# Nanobody mutations against an HMA domain-containing protein

The target is an HMA domain-containing protein from the grass family, Poaceae.

Target sequence: MDYRQFYCMTLRMSIDCNGCYQKIRRALLQMQELESHLIDRKHGRVSVWGAFSPQDVAIKIRKRTNRRVEILELREAAGPGGGDEQGAGGGQMPPN

Starting nanobody, numbered sequentially along the chain: EVQLVESGGGLVQAGGSLRLSCVASGIEEIPNNMAWYRQPPGNERDWVATIRIRGTKYADSVKGRFTVSRDNAKNTLYLQMNSLEPEDTATYYCWDRFFDIWGQGTLVTVSS

Predicted complex (target, then binder):
Amino acid sequence: MDYRQFYCMTLRMSIDCNGCYQKIRRALLQMQELESHLIDRKHGRVSVWGAFSPQDVAIKIRKRTNRRVEILELREAAGPGGGDEQGAGGGQMPPN
Amino acid sequence: EVQLVESGGGLVQAGGSLRLSCVASGIEEIPNNMAWYRQPPGNERDWVATIRIRGTKYADSVKGRFTVSRDNAKNTLYLQMNSLEPEDTATYYCWDRFFDIWGQGTLVTVSS
């Protein structure tokens, strides 16, 4: 199987007001290469998932939000599977 | 700490409906890449549905009967289950891609 490389990337960004949050949120929603995102205001972090160039996305986010962006974490991630999401994670499953 | 808590499970007659909820706590906004899974008694966990920014996907076995939605104001992901069948009996879990965490599950039993 030949799949595009997906990443889960976490950025440090200052998110100290609702206007800042909304600007970041709108910018992320306009970027088609970002299949999903998570904005963690409490810790000043933005996570994105998709098939993208990490440096290009970080630069694009900085340009669209006019805010400093620091890549904190980058991990390779499973892309959308062929008809299901069975690669959903190795996280701890609750006992039945 | 981020936690997912499912609720809304119970006993329902075949043909009936239930609405499951998955409430996310410890974050201000529900993540936009989440999924529902289910584990029938004595069986492996099966994927049910995934919601992403640009749409949802469903397992073939639930298409047309189940609908995923979310309420951002309540940090809640929903699974609306209609036309339930005994084969839908399972513990239902929500899962988040970014934190790679699961909820504790909510039991759905569909009786004949």

All structures and binding effects here are computed estimates that only experiments could confirm.

## The CDR1 and CDR3 loops

What does E28D+W95Q do in round 1? The binder's Glu28 rests against target Arg41, while its Trp95 packs against target Ala88 and hydrogen-bonds to that residue's backbone.

Result: The mutant scores below the starting design, which remains the baseline. No reliable pose emerges, so the new contacts are unknown. A shorter acid or the loss of a large aromatic ring could be responsible.

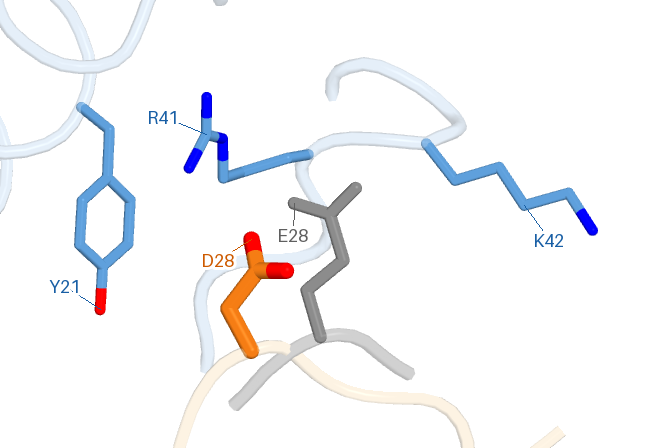
E28D is shown near target Tyr21, Arg41 and Lys42, with the old side chain gray, the new one orange and target residues blue. Here and below, any dashes link polar atoms that lie close in one sampled model; the description keeps to bonds found in a majority of the models.

How does N32T fare in round 2? The binder's Asn32 lies against target Ser36 and His37, hydrogen-bonding to both the backbone and side chain of His37.

Result: Predicted affinity is essentially unchanged, and Asn32 stays. Thr32 still touches His37 and bonds to its backbone, which may be why another small polar residue serves about as well.

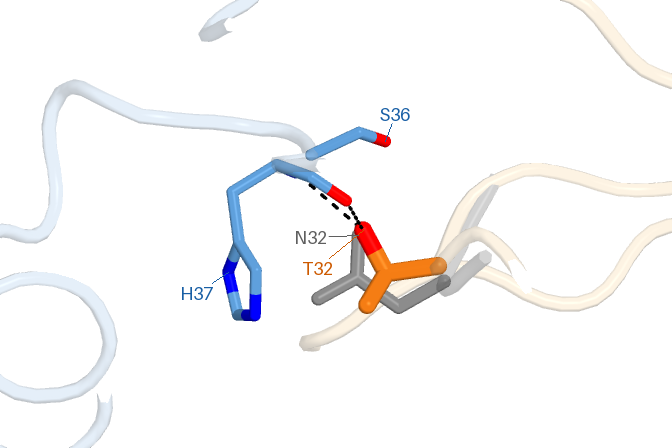
N32T is shown with target Ser36 and His37.

What happens with D100G in round 3? The binder's Asp100 touches target Gly89 and hydrogen-bonds to the backbone of Gly90 and Gly91.

Result: The design scores about level with the baseline and is not kept. Its pose is too uncertain to interpret, but the outcome suggests that the aspartate contributes little.

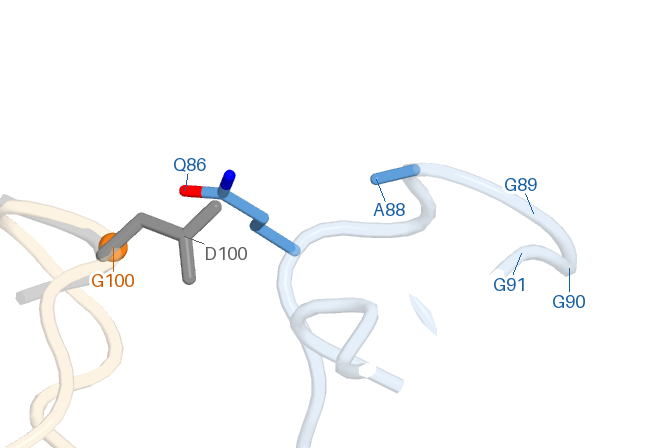
D100G is shown with target Gln86 and Ala88 through Gly91.

## CDR2 and its surroundings

What follows from R52L+I53L in round 4? The binder's Arg52 lies on target Trp49 and forms a salt bridge with Glu85. Its Ile53 touches target Leu29, Glu35 and Ser36, with a backbone-to-backbone hydrogen bond to Glu35.

Result: The modelled interface improves greatly, making this the new baseline. Leu52 keeps the Trp49 contact without the salt bridge, and Leu53 meets Leu29 and His37 while retaining the backbone bond. Leucines plausibly suit these largely nonpolar neighbors, though neither mutation is tested alone.

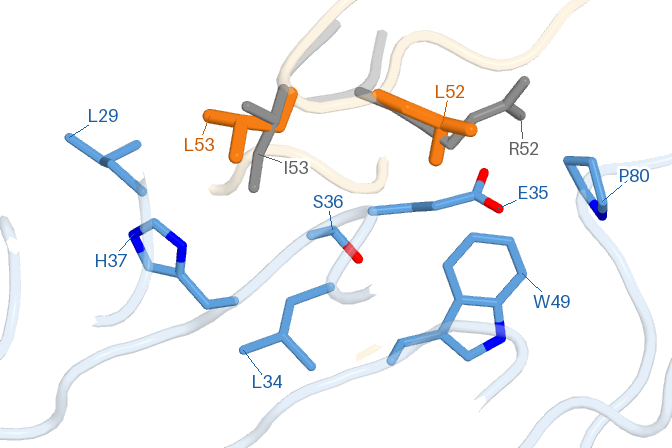
R52L+I53L is shown with target Leu29, Glu35, Ser36, His37 and Trp49.

How does T56I+K57Y compare in round 5? The binder's Thr56 has no stable target contact, and its Lys57 now rests on target Pro80.

Result: Predicted affinity increases, and both mutations join the baseline. Ile56 also makes no stable contact, while Tyr57 lies against Pro80. Aromatic rings often pack well on proline, but the gain cannot be assigned to either mutation. Elsewhere, binder Glu29 picks up target Ile39.

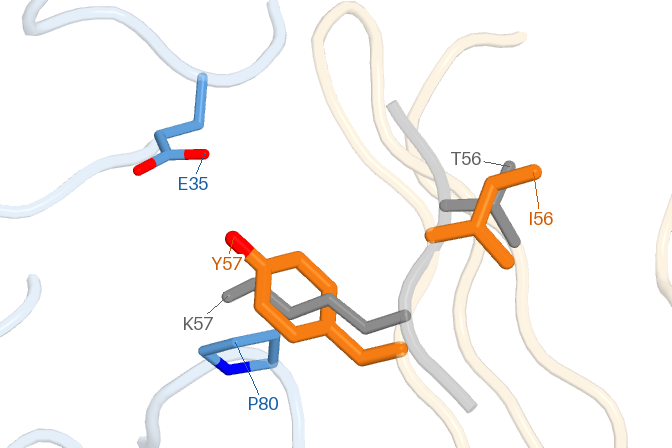
T56I+K57Y is shown with target Glu35 and Pro80.

What does R54K+D100N bring in round 6? The binder's Arg54 hydrogen-bonds to the backbone of target Leu29, Met31 and Leu34, and both touches and bonds to Gln32. Its Asp100 only grazes target Gly89 through Gly91.

Result: This pair scores below the baseline and is dropped. Lys54 keeps the backbone bonds but loses Gln32, while Asn100 brushes Gly89. Arginine's broader hydrogen-bonding group may fit this loop better than lysine's amine.

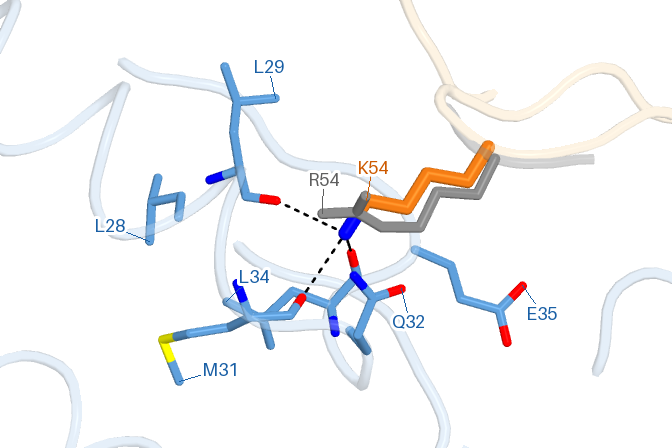
R54K is shown with target Leu29, Met31, Gln32 and Leu34.

Where does N33T+Y57R lead in round 7? The binder's Asn33 touches and hydrogen-bonds to target Ser36, and its Tyr57 packs against target Pro80.

Result: The modelled interface deteriorates sharply, so the baseline stands. Thr33 touches Ser36 and Trp49 without the hydrogen bond, and Arg57 hardly reaches Pro80. Binder Glu29 also loses its packing on target Tyr21, Leu38 and Ile39. Either mutation could account for the decline.

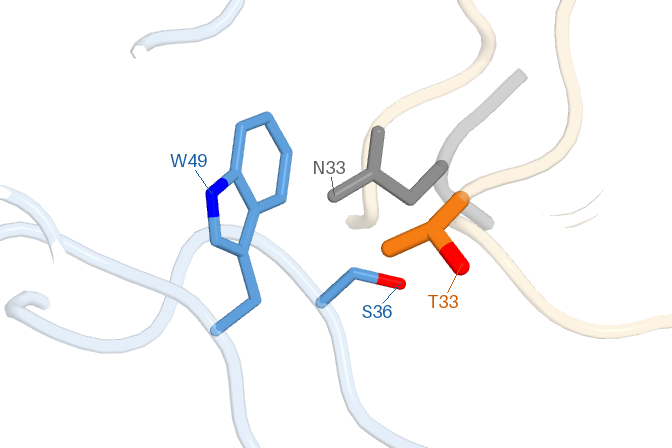
N33T is shown with target Ser36 and Trp49.

What is the effect of G55R in round 8? The binder's Gly55 has no side chain and makes no lasting contact with the target.

Result: The mutant scores above the baseline and replaces it. Arg55 forms a salt bridge with target Glu35, which probably outweighs its proximity to the like-charged target Arg4. Binder Trp47 also gains packing and a backbone hydrogen bond at target Pro80.

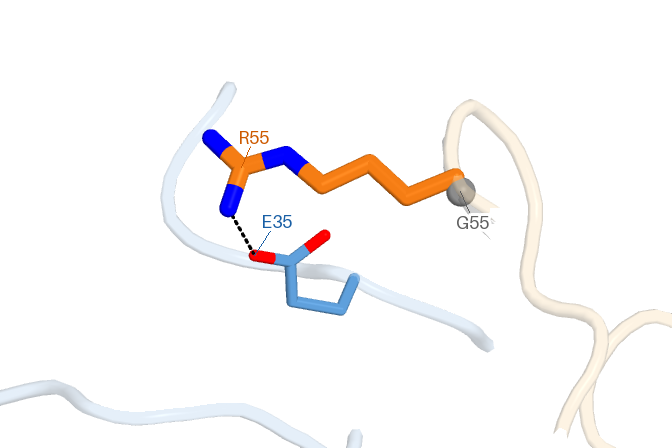
G55R is shown with target Glu35.

How does L53F+Y57S turn out in round 9? The binder's Leu53 now touches target Leu29, Glu35, Ser36 and His37 and keeps its backbone bond to Glu35. Its Tyr57 rests on target Pro80.

Result: Predicted affinity decreases steeply, and the pair is discarded. Phe53 retains the backbone bond, Leu29 and His37, but no longer packs on Glu35 or Ser36. Ser57 loses Pro80, and binder Glu29 again loses its packing. The ring may fit poorly, the serine may be too small, or both.

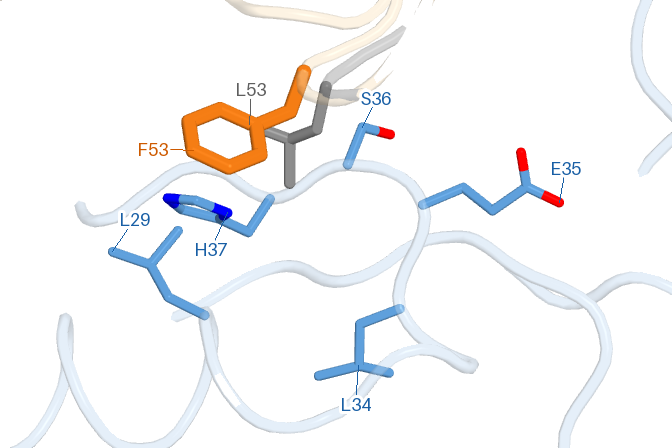
L53F is shown with target Leu29, Glu35, Ser36 and His37.

## The target's strands and neighboring loops

What comes of T50L+F98L in round 10? The binder's Thr50 touches target Pro80 and hydrogen-bonds to its backbone. Its Phe98 lies against target Cys8, Ser36, His37, Leu38, Ser47, Val48 and Trp49.

Result: The design scores far below the baseline and is set aside. The pose shifts, and Leu98 reaches only His37 and Leu38. Leu50 touches target Pro80 and Pro94 but has no hydroxyl to hydrogen-bond with. Losing the ring's broad coverage is a likely cost, though the two effects cannot be separated.

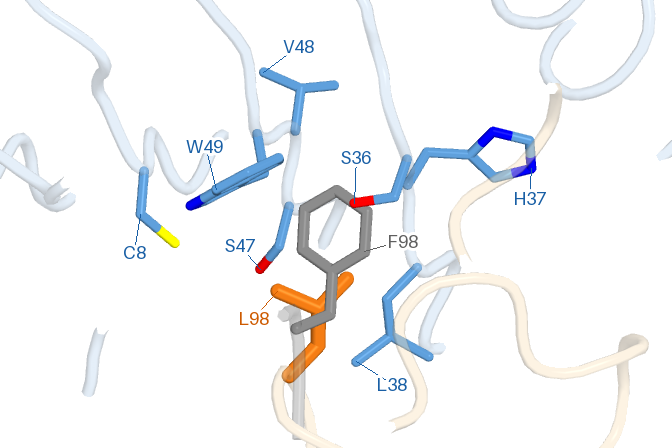
F98L is shown with target Cys8, Ser36 through Leu38, and Ser47 through Trp49.

What does E29L+T50W do in round 11? The binder's Glu29 hydrogen-bonds to target Tyr21 and packs against Tyr21, Leu38 and Ile39. Its Thr50 touches and bonds to target Pro80.

Result: There is a large decrease in predicted affinity, and neither mutation is kept. In a shifted pose, the binder's new Leu29 has no stable contact. Trp50 touches target Trp49, Gly79 and Pro80 without the hydrogen bond. As in round 10, binder Trp47 loses Pro80, suggesting that bulk at position 50 displaces it.

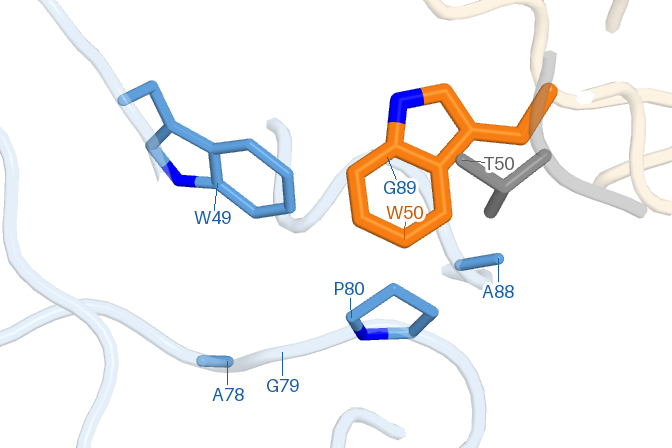
T50W is shown with target Trp49, Ala78, Gly79 and Pro80.

How does N32F+D100G fare in round 12? The binder's Asn32 touches target Ser36 and bonds to the His37 backbone, while its Asp100 now just brushes target Gln86.

Result: The modelled interface deteriorates substantially, and the baseline is retained. Phe32 touches Ser36 but loses the His37 bond, and Gly100 makes a backbone bond with target Gly91. Phe32 is the likelier cause, since D100G alone changed little in round 3, albeit on an earlier baseline.

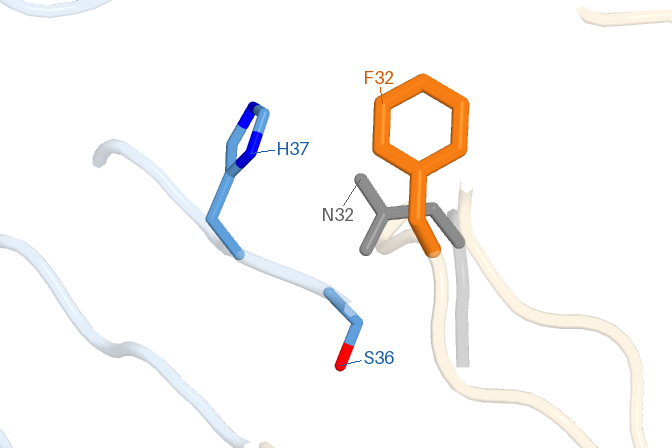
N32F is shown with target Ser36 and His37.

What happens with E28A+R54T in round 13? The binder's Glu28 now has no stable contact. Its Arg54 bonds to the backbone of target Leu29 and Leu34 and both touches and bonds to Gln32.

Result: The mutant scores below the baseline and goes no further. Neither Ala28 nor Thr54 holds a contact with the target. Threonine is probably too short to reach the groups that arginine engages.

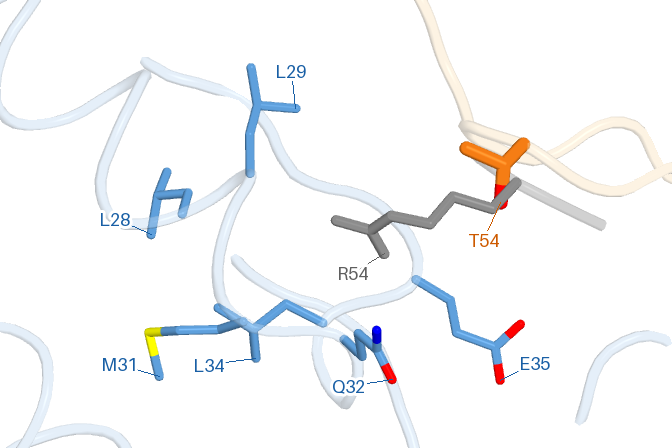
R54T is shown with target Leu29, Met31, Gln32 and Leu34.

What follows from N33I+D100S in round 14? The binder's Asn33 touches and hydrogen-bonds to target Ser36, and its Asp100 grazes target Gln86.

Result: Predicted affinity decreases markedly, leaving the baseline in place. Ile33 touches Ser36 and Trp49 without a hydrogen bond, and Ser100 has no stable partner. As in round 7, binder Glu29 loses its packing, so a branched residue at position 33 may unsettle CDR1.

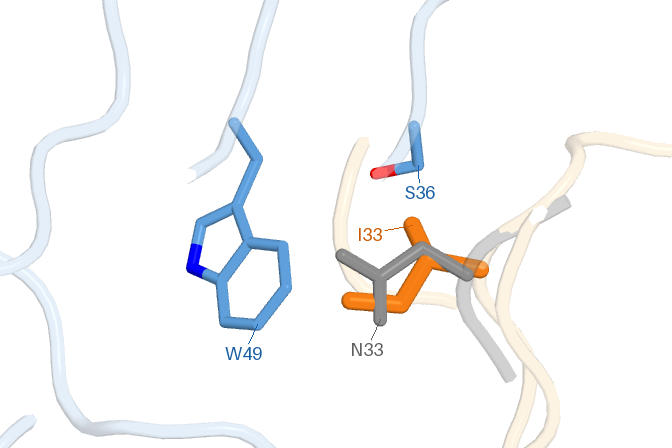
N33I is shown with target Ser36 and Trp49.

How does N33G+L52T compare in round 15? The binder's Asn33 bonds to target Ser36, and its Leu52 packs against target Glu35 and Trp49.

Result: The modelled interface deteriorates, and the pair is not adopted. The pose shifts, with Gly33 scarcely touching Ser36. Thr52 keeps both neighbors and adds a hydrogen bond to Glu35, which apparently does not make up for the losses.

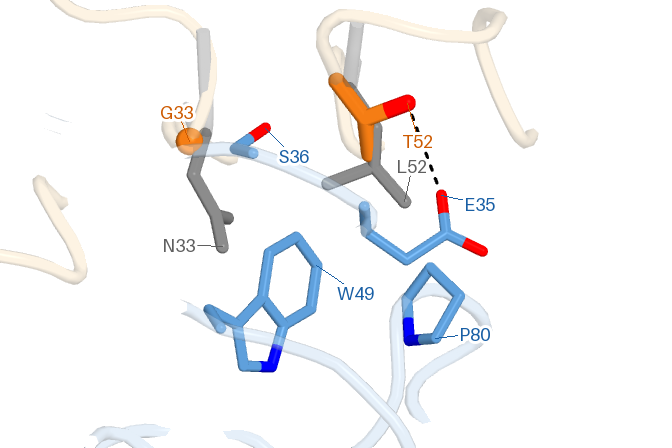
N33G+L52T is shown with target Glu35, Ser36, Trp49 and Pro80.

What does L53Y+Y57F bring in round 16? The binder's Leu53 sits against target Leu29 and Glu35 through His37, with a backbone bond to Glu35. Its Tyr57 lies on target Pro80.

Result: This design scores far below the baseline, which is kept. Phe57 still packs on Pro80. Tyr53 retains the backbone bond but, like Phe53 earlier, loses the packing on Glu35 and Ser36. The repeat suggests that rings fit poorly here, although both rounds also remove Tyr57.

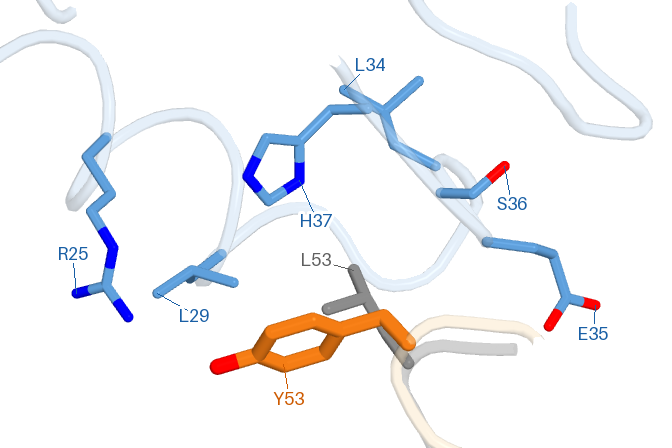
L53Y is shown with target Leu29, Glu35, Ser36 and His37.

## The interface as a whole

The best design is the round 8 baseline, carrying R52L+I53L+G55R+T56I+K57Y. Its predicted affinity is far above that of the start, and its interface is modelled with confidence.

Final nanobody: EVQLVESGGGLVQAGGSLRLSCVASGIEEIPNNMAWYRQPPGNERDWVATILLRRIYYADSVKGRFTVSRDNAKNTLYLQMNSLEPEDTATYYCWDRFFDIWGQGTLVTVSS

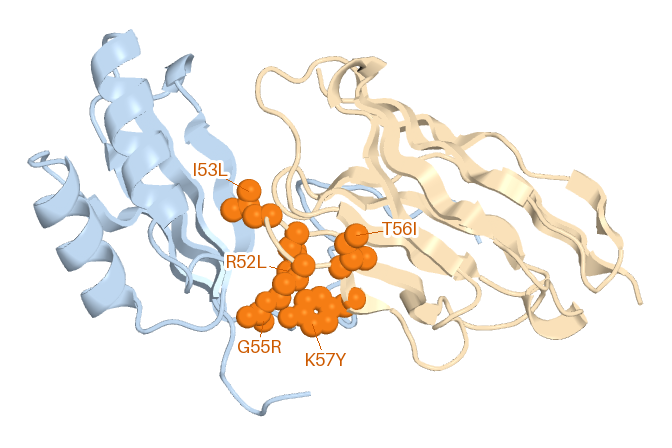
The final complex shows the target in pale blue, the binder in pale orange and the side chains that differ from the start as orange spheres.

What does this target want from a binder? The predictions favor nonpolar packing on its strands, surrounded by well-placed polar groups. Binder Phe98 covers the strand surface from target Ser36 to Leu38 and Ser47 to Trp49. Leucines at binder positions 52 and 53 suit target Trp49 and Leu29, respectively. Long, basic Arg54 and Arg55 reach the target's Gln32 loop and Glu35.

In CDR1, the predictions favor Glu29 against target Tyr21, a small polar residue at position 32, and Asn33 bonded to target Ser36. Binder Trp47, Thr50 and Tyr57 gather around target Pro80, while Asp100 appears to matter little.

The predictions disfavor bulk at binder positions 32 and 50, rings at 53, and replacing Asn33, Arg54, Tyr57 or Phe98. These cautions come from paired mutations, so each is an inference. The clearest single-mutation lesson is the predicted gain from an arginine at binder position 55, within reach of target Glu35.